Tuning a helical minibinder against an RrF2 family regulator

A helical threonine, with a hydroxyl for hydrogen bonding and a methyl for packing, sat amid the acidic side chains of this site. The target was an RrF2 family transcriptional regulator from an unclassified Pontiella, possibly just one domain of it. All structures and binding outcomes here were predicted, and none was measured.

Target: MHLKQHTDYSLRILMYVARKREALVSAREISEAYGISYSHTVKVVNKLGKLGYLDLKRGRYGGGIQLAAEPETINLATVVEQFESHLNVVECFDPDTNTCTLAGNCKLHGALQQAMNAFIDSLAQKTLADLVGPQKTTPNPVS

Starting 78-residue binder: DKKEKEERIYAHIALDFKIAVKRLAQQNYSPKERKKAIKKERKLIKKRLKKILEKNGLEFDEKKFDKMMKEVLKEVLQ

This is the structural model for those sequences.
Amino acid sequence: MHLKQHTDYSLRILMYVARKREALVSAREISEAYGISYSHTVKVVNKLGKLGYLDLKRGRYGGGIQLAAEPETINLATVVEQFESHLNVVECFDPDTNTCTLAGNCKLHGALQQAMNAFIDSLAQKTLADLVGPQKTTPNPVS
Amino acid sequence: DKKEKEERIYAHIALDFKIAVKRLAQQNYSPKERKKAIKKERKLIKKRLKKILEKNGLEFDEKKFDKMMKEVLKEVLQ
């Protein structure tokens, strides 16, 4: 299984913004925190905004970014699937590019399809809240 | 407010189900197998919604959930 680069970035960006819910966050700040190029950061931030996960504010704040949804409502499987148009474990799951001579082999194809569904089902049990922990009014316990 | 928060929760749950149904619709299933897989997914989505609603002090509405799931299925499988 190989996830696209922007899928990984999307999860990291969401985690960063969720941990700093109290403040507007800049794309440059995120880029520097994770070592992601600024251009890639901006592209992924814009997509997350279109998808409704981020609120993107303009003005003197330098492209302020804030989480637009409660972390507990942001399902990890949903985010991954939105950035991955097709979750193909092997090429024979992709009808457009399928060159596998075993495409009709129900037992192998069924096993791999089941494995891919188990991968998604595992992510579906997790939310952004599970990755960043509860919001607290006391000093943050993270080191 | 509480009502607006509830609507946002339901909107995210609808999105979750929509994305899952789109994936299942693209898989190599017979119509019967796909219906069964969607039914399983619907049960998981229901459990997820109940958990989020309880965490936010909101009550689960079976009729609202059923209507929302039917609308998603109509949208995706049409």

That threonine was the target's T78, and the binder's first helix lay across it. Each trial made replacements in the reference, meaning the best binder so far.

Trial 1 made D16E in the first helix, where the aspartate hydrogen bonded to target T78. Predicted binding was far weaker, and no reliable pose emerged. Since the charge was unchanged, the extra methylene probably put the carboxylate out of register with the hydroxyl.

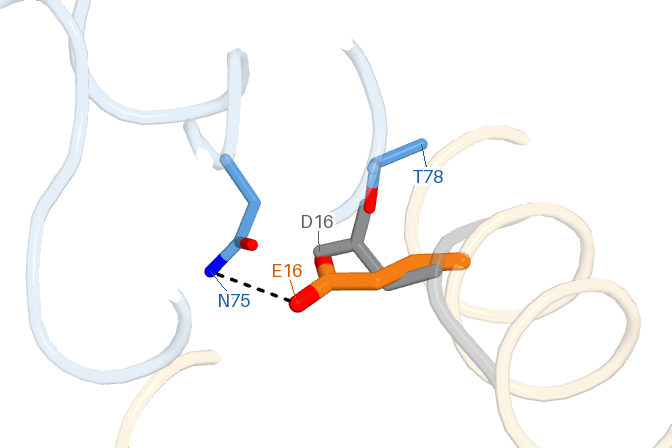
D16E beside target N75 and T78, with the old side chain gray, the new one orange and target residues blue. Each close-up shows one of several predicted models, with close polar atoms joined by dashes; only those that persist from model to model count as bonds in the text.

Trial 2 combined L15I/I19A/L24F/R48Q. L15 rested on target T78 and I19 on T78, E81 and Q82, while L24 had no lasting contact and R48 grazed target N75 and A124. The result was a large predicted loss, with the binder's placement uncertain. Alanine may have left too little side chain to cover T78, though any of the four could have contributed.

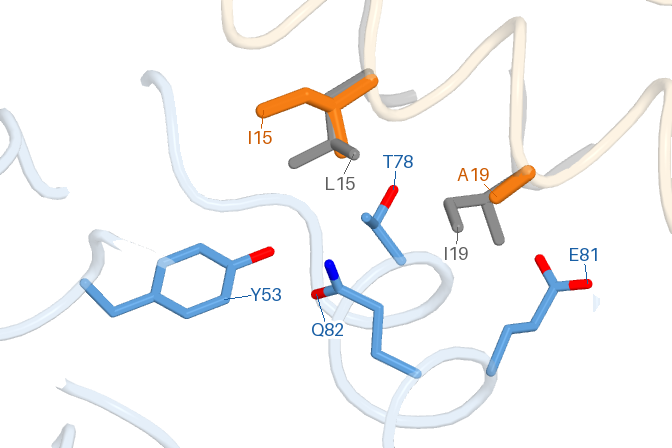
L15I/I19A overlaid on the earlier pose, near target T78, E81 and Q82.

Trial 3 tried D16N/Q27R/R48Y/K51E. D16 bonded to target T78, and Q27, in the loop after the first helix, lay against target Q113 and bonded to N117. R48 and K51, in the second helix, made little or no contact. Predicted affinity increased, and this became the reference.

The pose shifted. N16 kept the T78 bond, added one to the target's T73 backbone and packed against N75. R27 lay on target N117 and formed a salt bridge with D121, Y48 brushed target Q125 and T127, and E51 stayed clear. Binder I9 picked up target T73, while R23, N28 and Y29 lost hydrogen bonds to target N117 or Q113. An amide can donate to a backbone carbonyl as a carboxylate cannot, and arginine complements D121, so both plausibly helped, but neither was introduced alone.

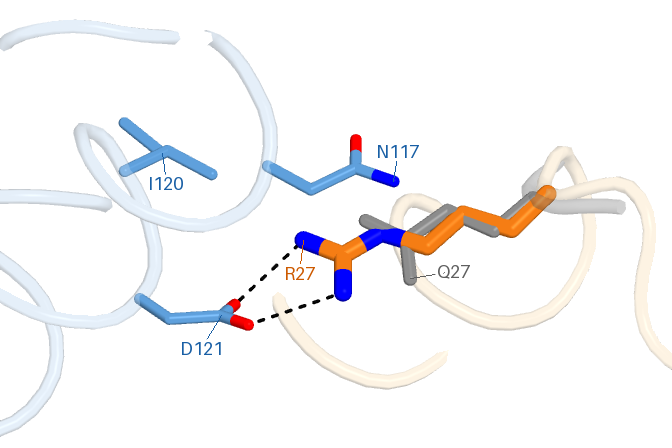
Q27R near target N117, I120 and D121, with the old binder overlaid on the new pose.

Trial 4 made K5M/R8F/N16Q/I19F along the first helix. K5 formed a salt bridge with target E70, R8 skimmed target A68, N16 bonded to target T73 and T78, and I19 covered target T78 and E81. The set was predicted to destabilize the complex severely, leaving no trustworthy pose. Lengthening residue 16 echoed trial 1, but that was only one possible cause.

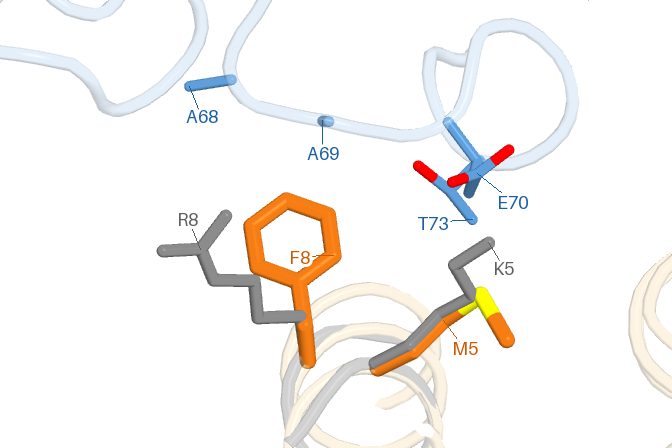
K5M/R8F overlaid on the earlier pose, near target A68, E70 and T73.

Trial 5 paired L15M/R27K, changing the leucine on target T78 and the arginine at target N117 and D121. Predicted affinity decreased sharply, and the model could not settle on an arrangement. Lysine kept the charge but lacked arginine's broad, flat guanidinium, which may have mattered. So might the swap to a more flexible methionine.

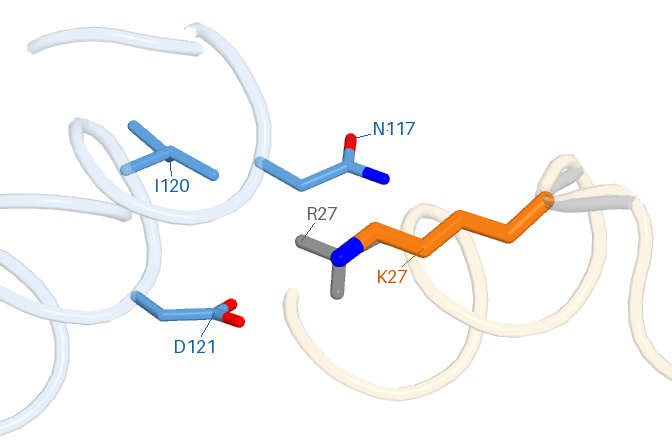
R27K overlaid on the earlier pose, near target N117, I120 and D121.

Trial 6 introduced K5R/L15I/I19K/R23G. K5 paired with target E70, L15 and I19 lay on target T78, and R23 made a salt bridge with target E81 while leaning on I120. Predicted binding was much weaker, with no dependable pose. Glycine removed the bridging side chain and tends to loosen helices, and lysine put a charge at a packing position. Either could have been costly.

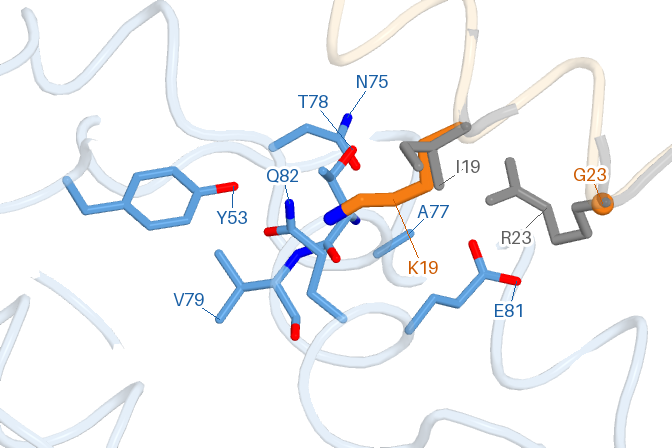
I19K/R23G overlaid on the earlier pose, near target T78, E81 and Q82.

Trial 7 tested R27M alone, replacing the arginine that lay on target N117 and paired with D121. It gave a large predicted loss and an unresolved pose. Methionine is long enough to pack but cannot form a salt bridge, which suggested that the reference relied on arginine's charged tip.

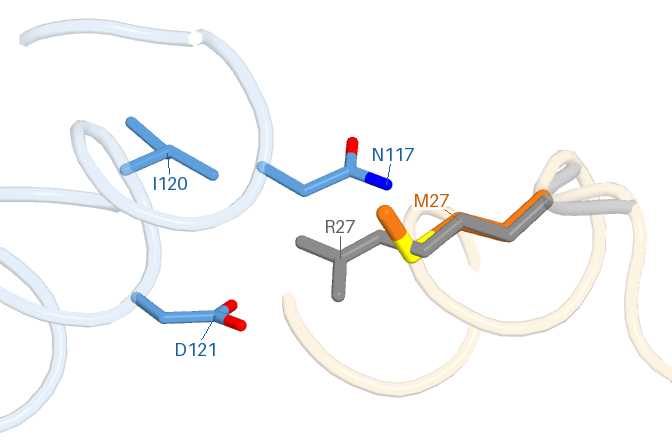
R27M overlaid on the earlier pose, near target N117, I120 and D121.

Trial 8 made I19H/I52K. I19 sat on target T78 and E81, and I52, in the second helix, on target E72 and T73. The pair was predicted to destabilize the complex greatly, and the docking became unreliable. Both replacements made a nonpolar contact more polar, and nearby acids apparently offered too little compensation.

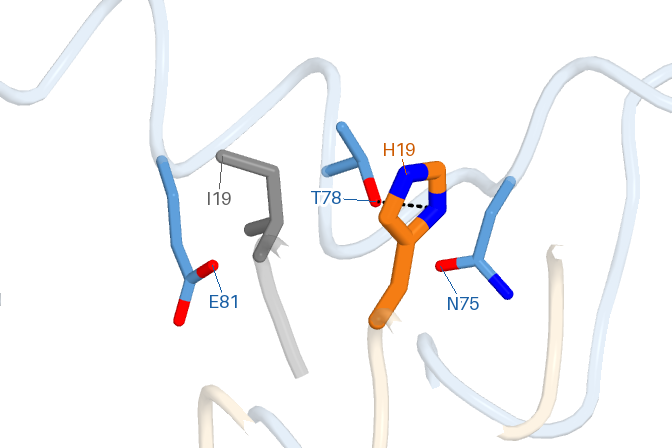
I19H beside target N75, T78 and E81.

Trial 9 combined K5R/H12Q/N16V/R23M. K5 and R23 paired with target E70 and E81, H12 rested on target A69 and T73, and N16 bonded to target T73 and T78. Predicted affinity fell steeply, without a credible pose. Valine and methionine could not reproduce the polar interactions of N16 and R23, a likely but unisolated cause.

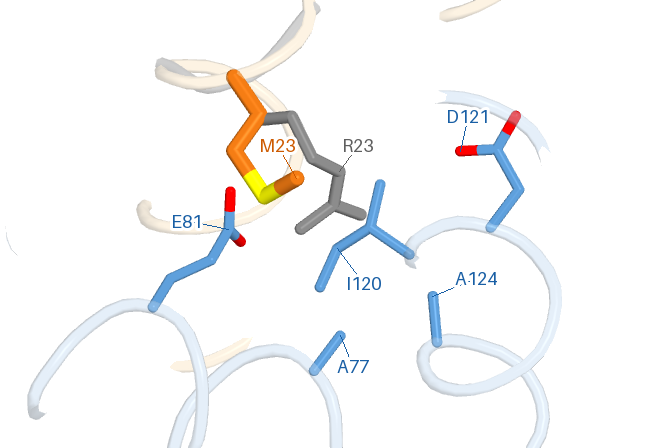
R23M overlaid on the earlier pose, near target E81, I120 and D121.

Trial 10 tried K5D/R27Q, at the residues bridging to target E70 and D121. Predicted binding was far weaker, and the binder's position was left in doubt. Aspartate may have repelled E70, while glutamine gave up the D121 pairing. The starting design had accommodated Q27, but with other residues around it and in a different pose.

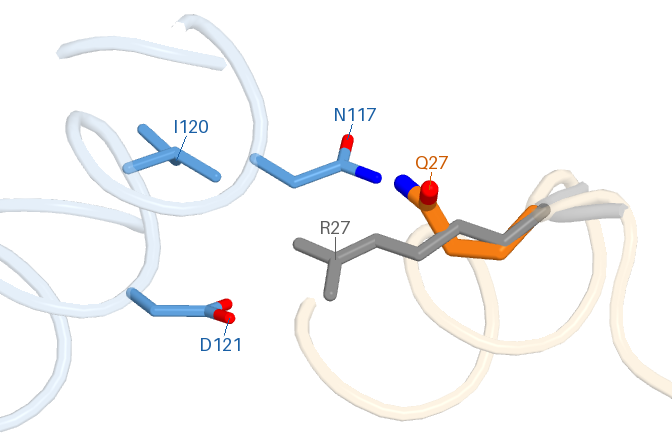
R27Q overlaid on the earlier pose, near target N117, I120 and D121.

Trial 11 made I9L/L15Y/R23Q/R27T. I9 touched target E70 and T73, L15 touched target T78, and the arginines paired with target E81 and D121. Another large predicted loss followed, with no convincing complex. Removing both positive charges was the obvious suspect, although the bulky tyrosine might also have crowded T78.

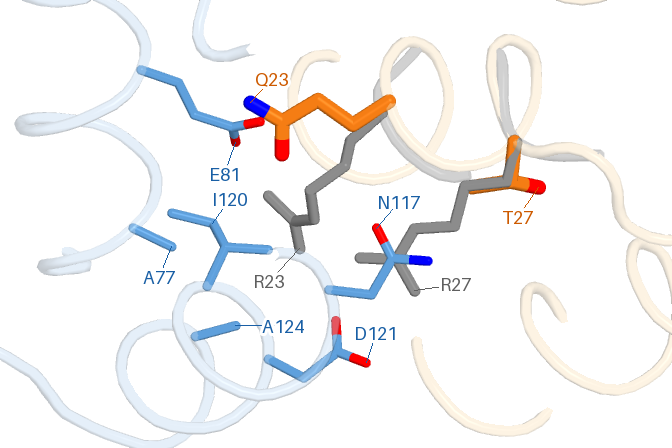
R23Q/R27T overlaid on the earlier pose, near target E81, N117 and D121.

Trial 12 introduced K5R/L24I/Y48R/K70D. K5 paired with target E70 and Y48 brushed target Q125 and T127, while binder L24 and K70, the latter in the third helix, had no stable partners. Predicted affinity was essentially unchanged, so the reference stayed. R5 only grazed target E70, R48 bonded to the target's Q125 backbone, and I24 and D70 remained out of contact. Binder I9 lost target T73. These positions seemed tolerant, making K5R an unlikely culprit in trials 6 and 9.

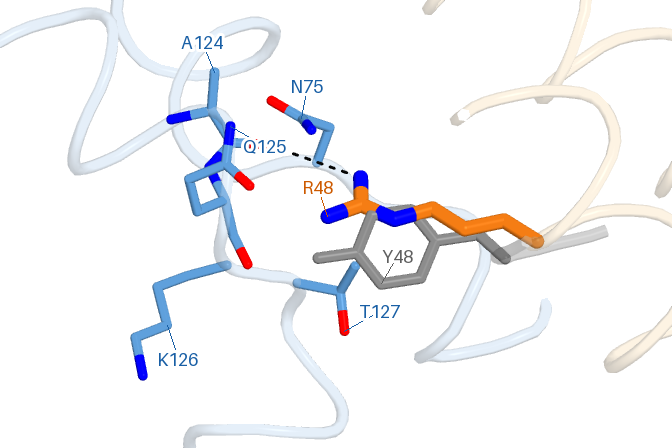
Y48R beside target N75, Q125 and T127.

Trial 13 paired R23F/R27H, replacing the arginines that bridged to target E81 and D121. Predicted affinity decreased heavily, and no pose could be trusted. Rings offer packing surface, but phenylalanine is uncharged and histidine mostly so, which probably left both acids without partners.

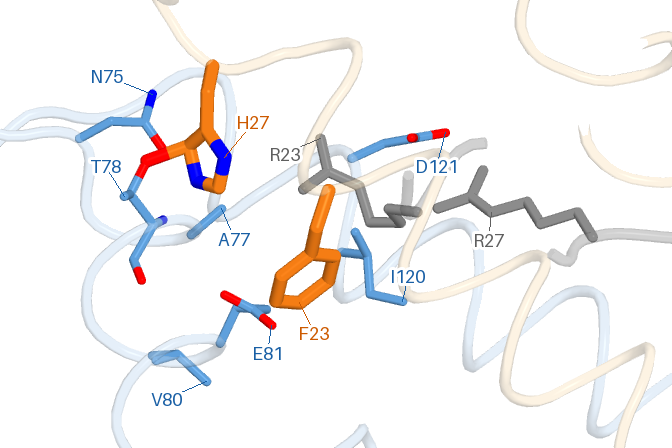
R23F/R27H beside target E81, I120 and D121.

Trial 14 made H12S/R27Q. H12 lay on target A69 and T73, and R27 on target N117 and D121. The pair was predicted to destabilize the complex badly, and the binding mode was undefined. Serine may have left a gap, but losing R27 could have been enough, as in trial 7.

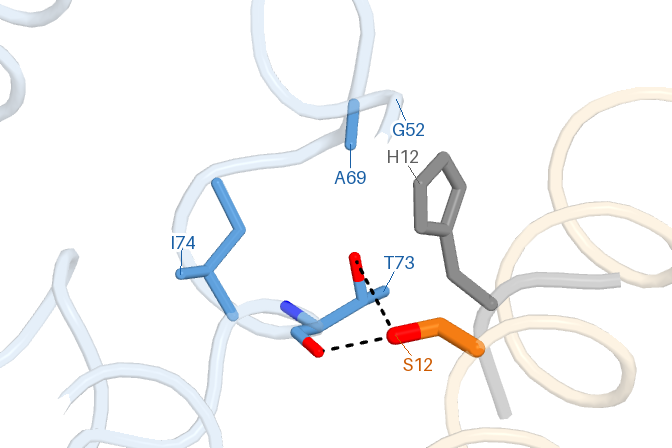
H12S beside target G52, A69 and T73.

Trial 15 tested K5F, removing the lysine paired with target E70. Predicted binding was about the same, and the reference was kept. The ring packed against E70, as binder I52 now did, while I9 and I52 both lost target T73. Together with trial 12, this suggested that the salt bridge from position 5 was dispensable.

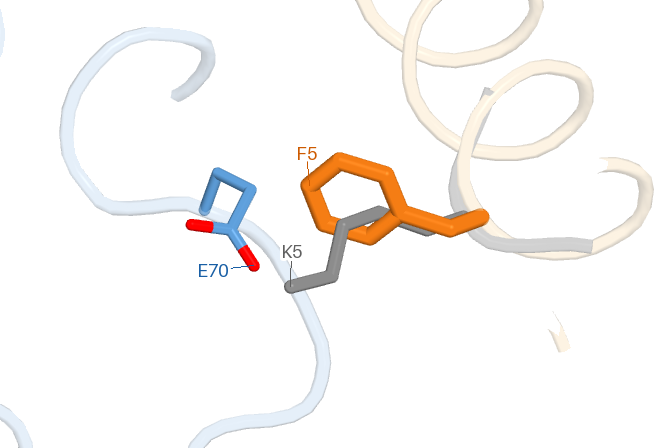
K5F beside target E70.

Trial 16 made N56Y in the second helix, where asparagine only just reached target E70. This brought a large predicted gain and became the reference. Y56 packed against and hydrogen bonded to both target E70 and E72, while binder K5 lost its salt bridge. Tyrosine probably supplied the missing reach, laying its ring along the glutamates and presenting a hydroxyl to them.

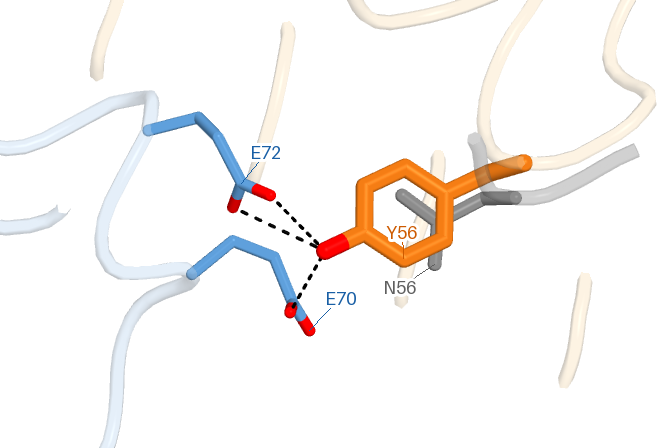
N56Y beside target E70 and E72.

Trial 17 combined I19F/L44A. I19 covered target T78 and E81, and L44, in the second helix, had no persistent target contact. The pair was predicted to stabilize the complex and was carried forward. F19 kept those contacts and extended to target Q82, while A44 stayed off the interface. Binder K5 regained its bridge to target E70, R8 settled on target A68, and Y48 left target T127. The broader ring may have covered this patch better, though L44A could have helped indirectly. I19F had also appeared in trial 4, so that predicted loss likely came from its companions or the different background.

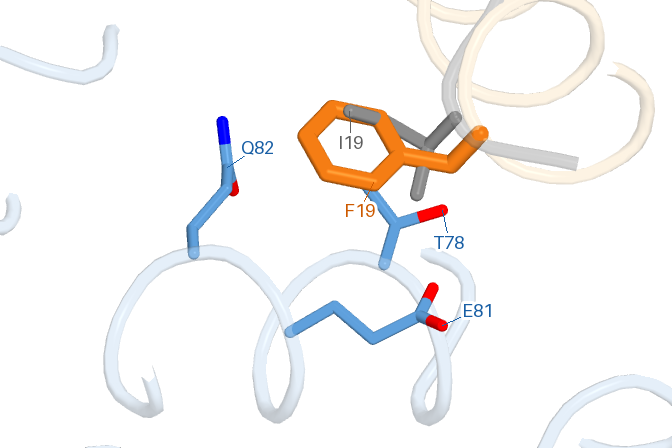
I19F beside target T78, E81 and Q82.

The trial 17 design was the best overall, carrying D16N/I19F/Q27R/L44A/R48Y/K51E/N56Y. Its predicted binding was far stronger than the starting design's, and its interface was modelled with confidence.

Final binder: DKKEKEERIYAHIALNFKFAVKRLAQRNYSPKERKKAIKKERKAIKKYLKEILEKYGLEFDEKKFDKMMKEVLKEVLQ

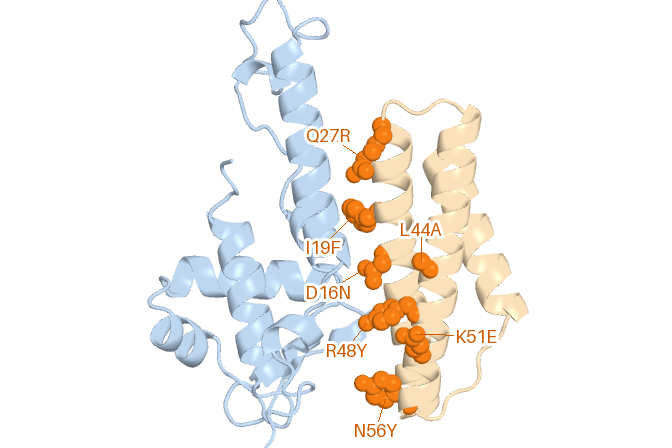
The final complex, with the target pale blue, the binder pale orange and side chains differing from the start as orange spheres.

For this target, the predictions favored a short amide at binder position 16, bonding to target T78 and the T73 backbone, flanked by nonpolar L15 and F19. They favored arginines at 23 and 27, facing target E81 and D121, and a tyrosine at 56 reaching target E70 and E72. Binder I9, H12 and I52 completed the packing along the target's A69 to T73 stretch, and in the final model R8 and K55 paired with target D55 and E72.

The evidence was cleanest for positions 16, 27 and 56, which had single replacements, while the others mostly changed in groups. Positions 5 and 48 tolerated some variation. The predictions argued against lengthening residue 16, replacing either bridging arginine, or putting small or polar side chains at the packing positions 19 and 52.